The target is a YlbF family regulator from Methanomicrobiales, possibly a single domain of it: MENQSTSQNDLKSLVKAFAHAILECEEYRTFMQCNEDLERNQEAKNLLIQYQRKQTELQWSGYDATTLDELKDLQMRVKNDETLTKFFSSQEALVDLLKRSNDRISEKIGQTFAQNRQGGCC

The starting binder is a nanobody, numbered sequentially along its chain rather than by an antibody scheme: QVQLVESGGGLVQPGGRLRLSCAASGFIENLLSMQWYRQSPGTERELVAAIDADGGRTDYGDSVKGRFTISRDNAKTTVYLEMNSLKPEDTATYYCSALSSFFNYWGRGTQVTVSS

Predicted starting complex, target first:
């Protein structure tokens, strides 16, 4: 094993501690509960599938206006479904937390990976 | 909560030109495509133009091919419609639409009137 660098070991410990903190945050717990509620709600799952299929159909139809109107009707039903609305809201909150946290980590660590092409690729 | 805001509509003479703009009020996650639709009183809504987010594929309604050009700002969620050789039958409310992996977004529209 190659845990020889003190700096590398410190980074691994920090990342691990951060991941554990995320797992204990309210956003993660809420998302997991909403995801479980969706998994138990077959009607909501079926509605989501219909909505996603209609989105694909719109693209393949060349953005036909009739298909767009059907998609708008399905979207209204999705927005009025409590299970789906809670799921999407919880997902958005968690993604936002992860984005903010990732930005702060990138800021403190710097830009090292994006800047250096240690050779090879490209 | 994201809203699409159209601008650039107005009154123009036949043969004239207009440029419509559509901008999102915020970030749209996983944008797939943006479109322009139009509707005249007493008619059904019809596609004017569409542009995909990832490939530059464009689609046009038959009545506007060769006269209208859709484009987008690759740095922002902004789409444009260049309208040339305008005719009275182009008179309509023009609506911007955006399709993302999660939701469709729809503007309130901007009026284009082609008249002497």
């Amino acid at each position: 094993m190659e845990n020889q660098s003190t700096s590398q070991n410190d980074l691994k410990s920090l990342v691990k501690a951060f991941a554990h903190a995320i797992l204990e945050c309210e956003e993660y717990r809420t998302f997991m509960q909403c995801n479980e509620d969706l998994e138990r709600n077959q009607e909501a799952k079926n509605l989501l599938i219909q909505y996603q299929r209609k989105q694909t159909e719109l693209q393949w139809s060349g953005y036909d206006a009739t298909t767009l109107d059907e998609l708008k009707d399905l979207q209204m039903r999705v927005k009025n479904d409590e299970t789906l609305t809670k799921f999407f809201s919880s997902q958005e909150a968690l993604v936002d937390l992860l984005k903010r946290s990732n930005d702060r980590i990138s800021e403190k660590i710097g830009q090292t990976f994006a800047q250096n092409r240690q050779g090879g690729c490209c | 909560q994201v809203q699409l805001v159209e601008s650039g509509g107005g009154l123009v003479q036949p043969g004239g030109r207009l440029r419509l703009s559509c901008a999102a009020s915020g970030f749209i996650e996983n944008l797939l495509s943006m479109q322009w639709y139009r509707q005249s009183p007493g008619t059904e809504r019809e596609l004017v133009a569409a542009i995909d987010a990832d490939g530059g594929r464009t689609d046009y309604g038959d009545s506007v091919k060769g006269r209208f050009t859709i484009s987008r700002d690759n740095a922002k969620t902004t789409v444009y419609l260049e309208m040339n050789s305008l005719k009275p039958e182009d008179t309509a409310t023009y609506y911007c639409s955006a399709l993302s992996s999660f939701f469709n977004y729809w503007g309130r529209g901007t009026q284009v009137t082609v008249s002497s």

The site is mostly helical. The target offers aromatic and aliphatic side chains such as Tyr51, Leu68, Leu71 and Phe88, among polar ones such as Gln55, Gln59, Gln75, Glu92 and Lys99, with Tyr63 on a loop. All structures and outcomes here are predictions from a modelled interface, and none is measured. Each trial makes replacements in the parent, the best design so far.

Trial 1. In the binder's CDR1, Gln35 lies against the target's Tyr63. What happens with tyrosine in place of Gln35?

Result: Predicted affinity falls sharply, and no reliable binding pose emerges. The ring may be too bulky for the space beside the target's loop.

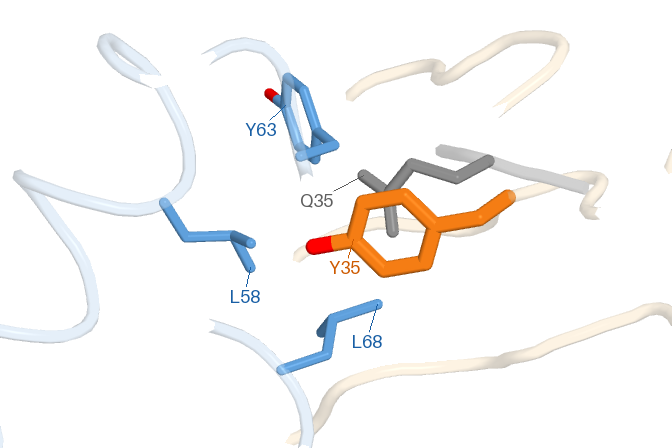
Tyrosine in place of Gln35 near the target's Leu58, Tyr63 and Leu68, with the old side chain gray, the new one orange and target residues blue. Each close-up shows one of several predicted models, with close polar atoms joined by dashes; a bond that most other predictions lack is treated as absent in the text.

Trial 2. In CDR2, Ala50 touches the target's Tyr63 and Asp52 hydrogen-bonds to it. How does the binder fare with valine in place of Ala50 and leucine in place of Asp52?

Result: It comes out far behind in the prediction, with its placement uncertain. Crowding or the loss of a polar partner for that tyrosine could be responsible.

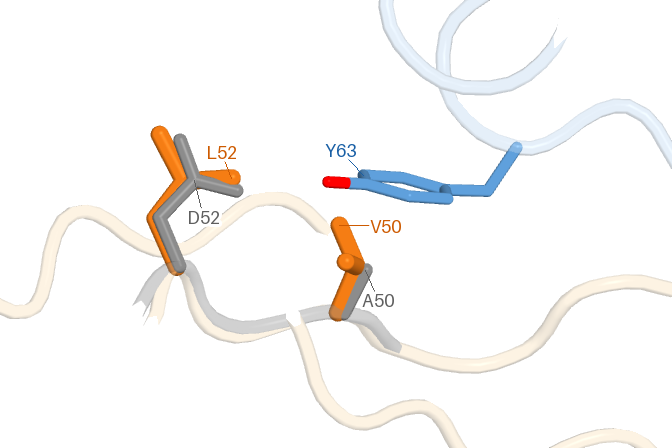
Valine in place of Ala50 and leucine in place of Asp52 by the target's Tyr63, with the variant laid onto the parent's pose.

Trial 3. Ser100 in CDR3 forms a backbone hydrogen bond with the target's Gln55. What does glutamine in place of Ser100 do?

Result: The calculation disfavors it and settles on no convincing pose. Glutamine has the same backbone, so its longer side chain may simply not fit.

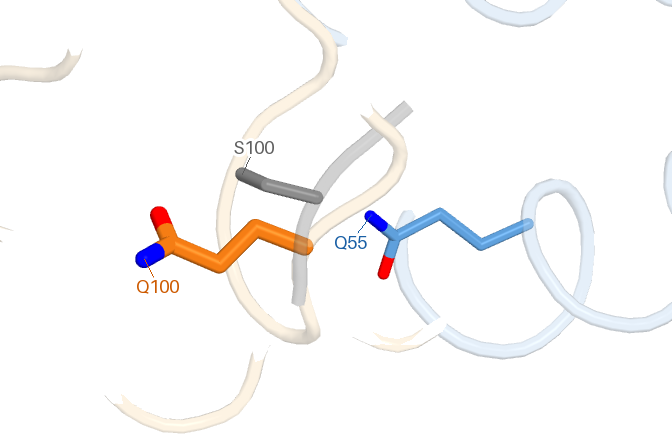
Glutamine in place of Ser100, with the target's Gln55.

Trial 4. Ala50 rests on the target's Tyr63, and Phe102 in CDR3 has a backbone hydrogen bond to the target's Tyr51. What follows from arginine in place of Ala50 and proline in place of Phe102?

Result: Predicted binding is weaker and the pose is unresolved. Arginine is far larger than alanine, while proline restricts the backbone and lacks an amide hydrogen. Either could be at fault.

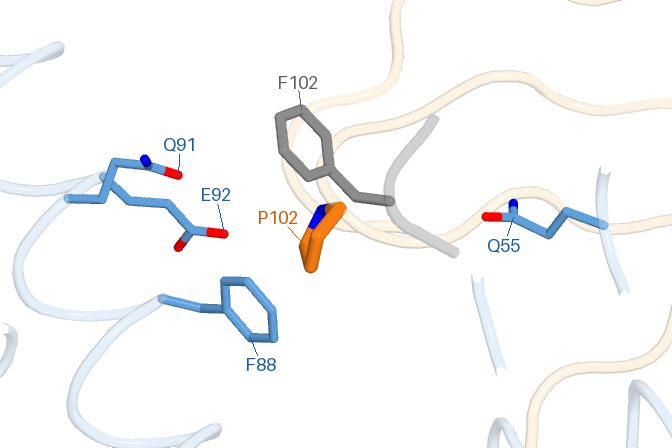
Proline in place of Phe102, with the target's Gln55, Phe88, Gln91 and Glu92.

Trial 5. Asn104 in CDR3 touches the target's Leu71 and makes backbone hydrogen bonds to its Tyr51 and Gln75. What about isoleucine in place of Asn104?

Result: Predicted affinity rises, and this variant becomes the parent. Ile104 packs against the target's Leu68 as well as Leu71, keeping the bond to Gln75 but not to Tyr51. A nonpolar side chain probably suits these leucines better than an amide.

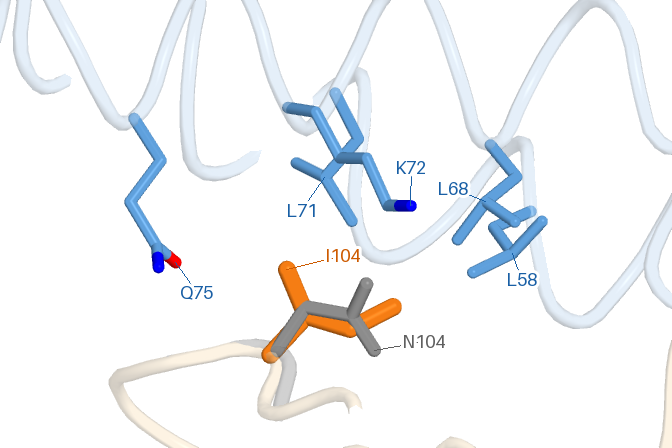
Isoleucine in place of Asn104, among the target's Leu58, Leu68, Leu71, Lys72 and Gln75.

Trial 6. In CDR1, Ile28 has no lasting contact with the target, and Leu32 only grazes the target's Gln59. What comes of threonine in place of Ile28 and lysine in place of Leu32?

Result: The pair comes out ahead in the prediction and is carried forward. Thr28 meets the target's Glu92 and Val95, and Lys32 hydrogen-bonds to the target's Gln55. Elsewhere, the binder's Arg57, Asp59 and Phe103 gain contacts, while its Glu29 loses a salt bridge to the target's Lys99 and its Ser33 and Tyr37 lose some contact with the target's Tyr63. Polar side chains may suit this largely polar surface, though neither replacement can be credited alone.

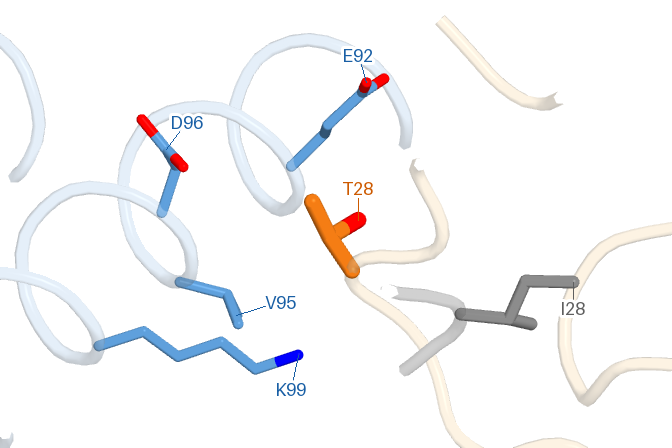
Threonine in place of Ile28 near the target's Glu92, Val95, Asp96 and Lys99, with the old binder laid onto the new pose.

Trial 7. Phe103 in CDR3 nestles among the target's Tyr51, Gln75, Val78, Lys79 and Phe88. What is the effect of tyrosine in place of Phe103?

Result: The prediction hardly moves, so the parent stays. Tyr103 keeps the target's Gln75, Lys79 and Phe88 but leaves Tyr51 and Val78, and the binder's Phe102 loses its backbone bond. The ring seems to supply the main packing with or without a hydroxyl.

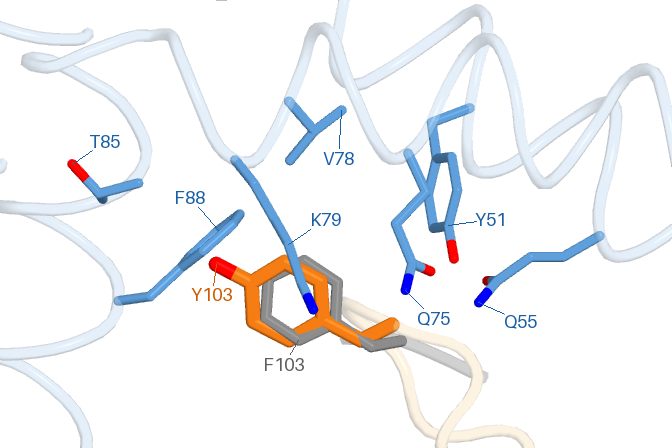
Tyrosine in place of Phe103, with the target's Tyr51, Gln55, Gln75, Val78, Lys79, Thr85 and Phe88.

Trial 8. Ser101 in CDR3 just brushes the target's Gln55. How does histidine in place of Ser101 turn out?

Result: The predicted effect is negative. His101 makes no more contact than serine, while the binder's Lys32 loses its bond to the target's Gln55 and its Asp59 leaves the target's Tyr63. The added bulk may disturb neighboring contacts.

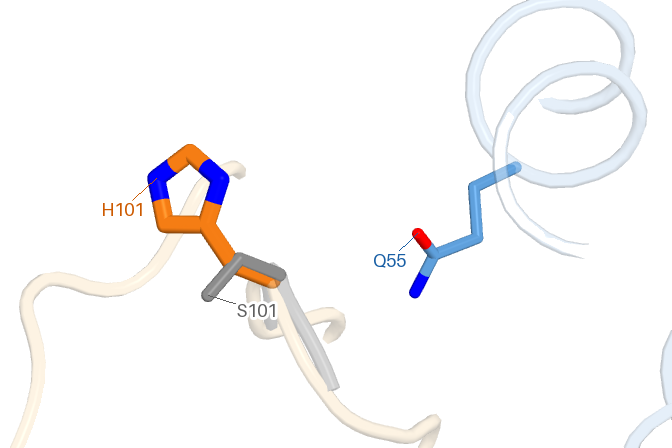
Histidine in place of Ser101, with the target's Gln55.

Trial 9. In CDR2, Asp52 now only skims the target's Gln59 and Tyr63, and Arg57 hydrogen-bonds to the backbone of that glutamine. What happens with methionine in place of Asp52 and serine in place of Arg57?

Result: Predicted binding is much weaker, with no dependable pose. Serine is probably too short to make arginine's bond, and, as in trial 2, a nonpolar residue at 52 may be unwelcome.

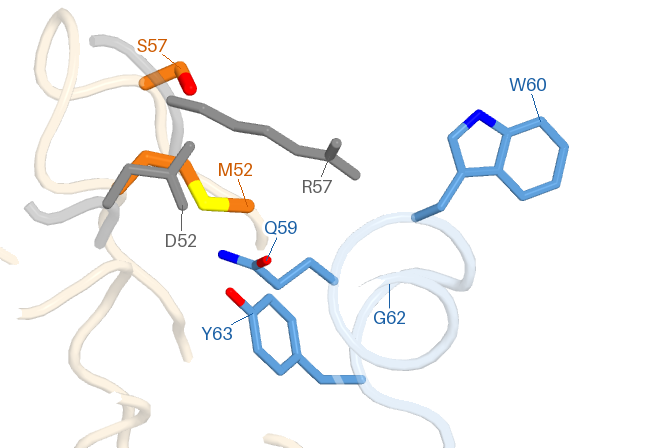
Methionine in place of Asp52 and serine in place of Arg57, near the target's Gln59, Trp60, Gly62 and Tyr63.

Trial 10. Arg57 bonds to the target's Gln59, while Phe102 lies on the target's Phe88 and Gln91 and keeps its backbone bond to Tyr51. What about serine in place of Arg57 with tyrosine in place of Phe102?

Result: The calculation disfavors the pair. Tyr102 retains those contacts and adds a hydrogen bond to the target's Gln91, but Ser57 makes no persistent contact and the binder's Asp59 leaves the target's Tyr63. The losses in CDR2 may outweigh the new bond.

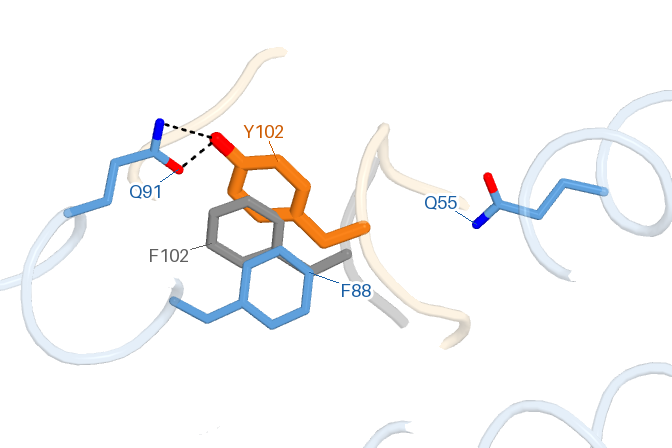
Tyrosine in place of Phe102, with the target's Gln55, Phe88 and Gln91.

Trial 11. Lys32 hydrogen-bonds to the target's Gln55, and Ser33 to the target's Tyr63. What follows from leucine in place of Lys32 and threonine in place of Ser33?

Result: Predicted affinity drops steeply, and the pose is uncertain. Leucine cannot make lysine's bond, but the starting design had a pose with Leu32, so crowding by threonine's extra methyl is also a suspect.

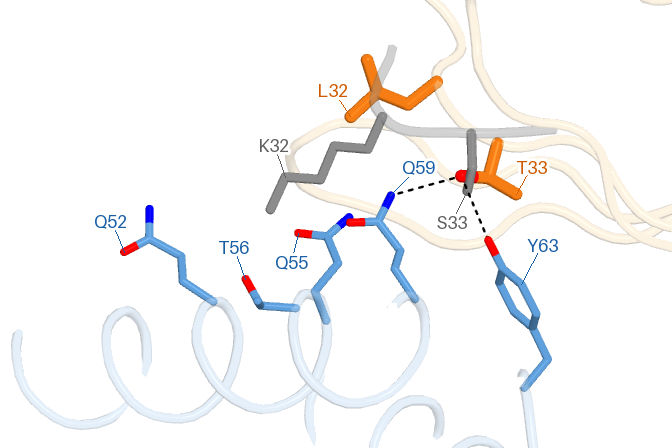
Leucine in place of Lys32 and threonine in place of Ser33, near the target's Gln52, Gln55, Thr56, Gln59 and Tyr63.

Trial 12. Phe103 sits between the target's Tyr51, Gln75, Val78, Lys79 and Phe88, and Ile104 contacts the target's Leu71 and Gln75. What do tyrosine in place of Phe103 and valine in place of Ile104 do?

Result: Predicted binding is about level, and the parent is kept. Tyr103 packs as in trial 7, and Val104 preserves isoleucine's contacts, suggesting that either branched nonpolar side chain serves. The binder's Ser33 and Tyr37 regain contacts with the target's Tyr63, while its Thr28 and Lys32 lose their partners.

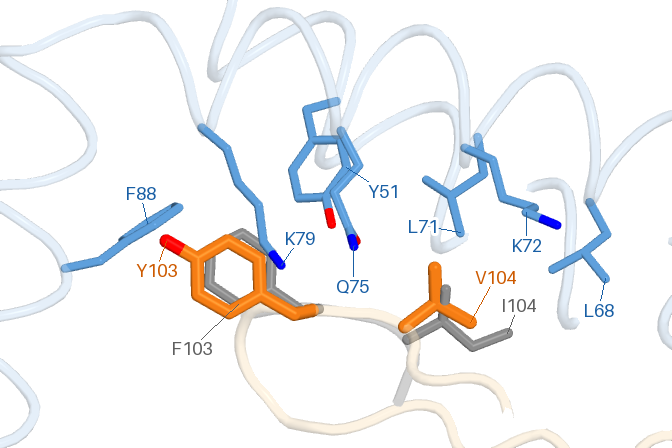
Tyrosine in place of Phe103 and valine in place of Ile104, with the target's Tyr51, Leu68, Leu71, Lys72, Gln75, Lys79 and Phe88.

Trial 13. Phe27 in CDR1 makes only glancing contact with the target's Lys99. How does tyrosine in place of Phe27 fare?

Result: It comes out behind in the prediction. Tyr27 takes over the target's Glu92 and Val95 from the binder's Thr28, and Lys32 loses its bond. The binder's Glu29 regains its salt bridge, and its Gln1 and Phe102 add contacts. CDR1 seems to shift into a less favorable arrangement despite these gains.

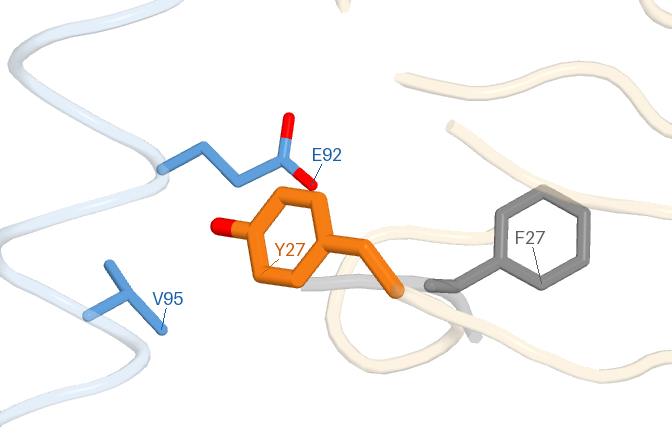
Tyrosine in place of Phe27, with the target's Glu92 and Val95.

Trial 14. Glu29 in CDR1 has no stable partner on the target, and Phe103 occupies its niche by the target's Gln75, Lys79 and Phe88. What comes of glycine in place of Glu29 and tyrosine in place of Phe103?

Result: The calculation favors this variant, which becomes the parent. Gly29 has no regular contact either, Tyr103 packs as before, and the binder's Phe102 now reaches the target's Glu92. Since Tyr103 alone was neutral, glycine probably makes the difference, perhaps by freeing the loop or removing a negative charge near the target's Glu92 and Asp96.

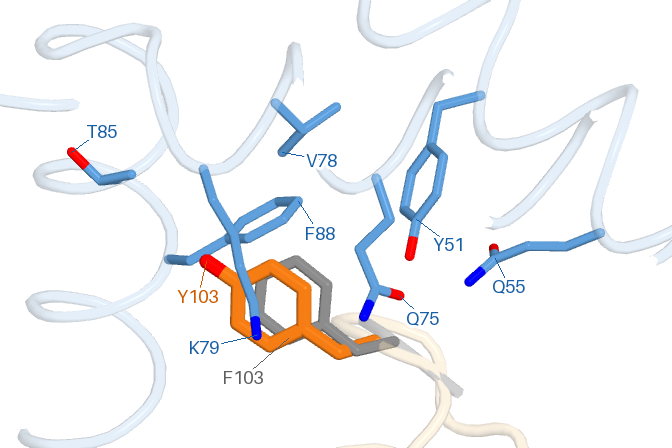
Tyrosine in place of Phe103, among the target's Tyr51, Gln55, Gln75, Val78, Lys79, Thr85 and Phe88.

Trial 15. Gln35 lies against the target's Tyr63, and Phe102 covers the target's Phe88, Gln91 and Glu92. What happens with threonine in place of Gln35 and alanine in place of Phe102?

Result: Predicted affinity falls. Thr35 scarcely reaches the target's Tyr63, and Ala102 keeps only the target's Phe88 and the backbone bond to Tyr51. The binder's Phe27 also loses a backbone bond to the target's Lys99. Both smaller side chains probably leave surface uncovered.

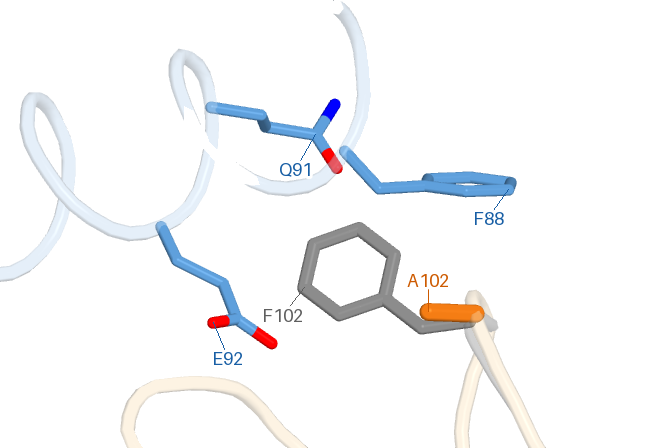
Alanine in place of Phe102, with the target's Phe88, Gln91 and Glu92.

Trial 16. Ser101 lightly touches the target's Gln55, and Ile104 contacts the target's Leu71 and Gln75. What about leucine in place of Ser101 and histidine in place of Ile104?

Result: The predicted effect is negative. Leu101 merely grazes the target's Tyr51, Gln52 and Gln55. His104 keeps isoleucine's contacts and adds a backbone bond to the target's Tyr51, but the binder's Phe102 loses its own bond there and its contact with the target's Glu92. Bulk at 101 or polarity at 104 could explain the decline.

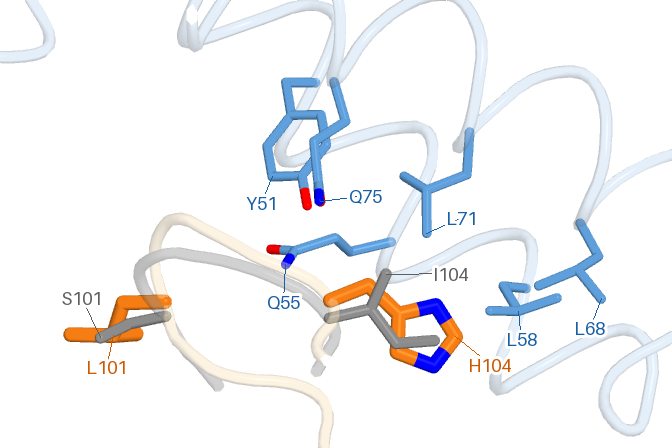
Leucine in place of Ser101 and histidine in place of Ile104, with the target's Tyr51, Gln55, Leu58, Leu68, Leu71 and Gln75.

Trial 17. Phe27 now forms a backbone hydrogen bond with the target's Lys99. What does aspartate in place of Phe27 do?

Result: The calculation strongly disfavors it. Asp27 sits close to the target's Glu92, and the binder's Phe102 loses the target's Gln91 and Glu92, although the binder's Gln1, Leu99 and Tyr103 gain contacts. Charge repulsion is a likely cause. Since tyrosine also fell short here, phenylalanine may additionally help shape the loop.

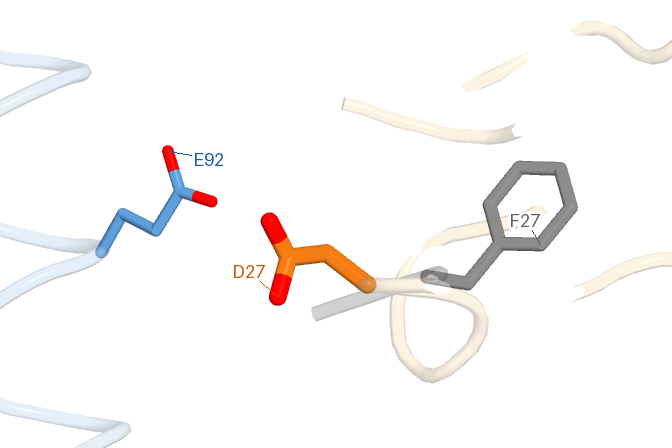
Aspartate in place of Phe27, with the target's Glu92.

Trial 18. Thr28 rests against the target's Asp96, and Ile104 against the target's Leu71. What follows from aspartate in place of Thr28 and asparagine in place of Ile104?

Result: Predicted binding is far weaker. Asp28 only brushes the target's Val95 and Lys99. Asn104 recovers its backbone bond to the target's Tyr51 and the binder's Ser101 gains one to the target's Gln52, while Phe102 loses the same contacts as in trial 16. Undoing trial 5 probably costs something, and an acid near the target's acidic patch may add to it.

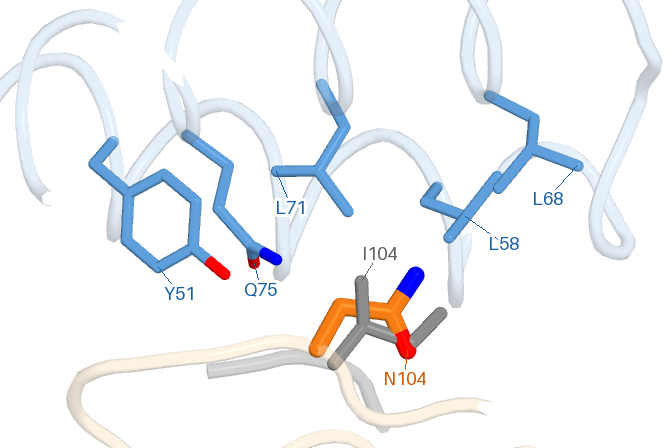
Asparagine in place of Ile104, with the target's Tyr51, Leu58, Leu68, Leu71 and Gln75.

The best design overall is the one from trial 14, which carries Thr28, Gly29, Lys32, Tyr103 and Ile104. It comes out far ahead of the start in the prediction, with a confidently modelled interface: QVQLVESGGGLVQPGGRLRLSCAASGFTGNLKSMQWYRQSPGTERELVAAIDADGGRTDYGDSVKGRFTISRDNAKTTVYLEMNSLKPEDTATYYCSALSSFYIYWGRGTQVTVSS

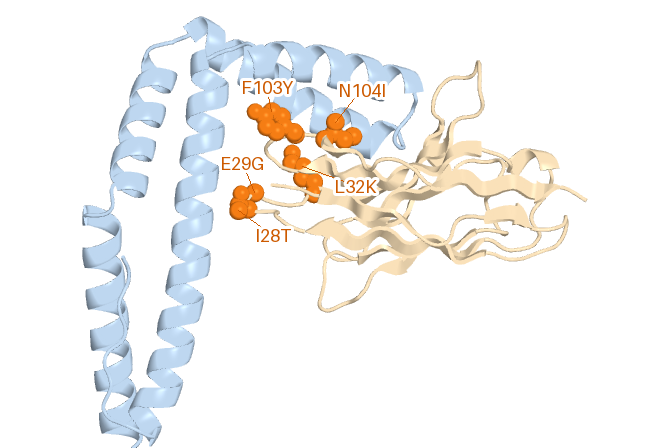
The whole final complex, with the target pale blue, the binder pale orange and the side chains that differ from the start as orange spheres.

The predictions favor a binder whose CDR3 spreads across the target's helices. Leu99 lies on the target's Gln55 and Gln59, with small residues at binder positions 100 and 101. An aromatic ring at 102 covers the target's Phe88, Gln91 and Glu92, and phenylalanine or tyrosine at 103 meets the target's Gln75, Lys79 and Phe88. Isoleucine or valine at 104 suits the target's Leu71, while the framework's Tyr37 and Trp106 cover the target's Leu68.

The target's Tyr63 appears to need a close fit from the binder's Ser33, Gln35, Leu47, Ala50 and Asp59. The calculations favor keeping these and the nearby Asp52 and Arg57, though much of that evidence comes from paired replacements. In CDR1 they favor Phe27, Gly29 and the pairing of Thr28 with Lys32. They argue against extra bulk around the target's Tyr63 or at binder positions 100 and 101, polar side chains at 104, and negative charge facing the target's Glu92 and Asp96.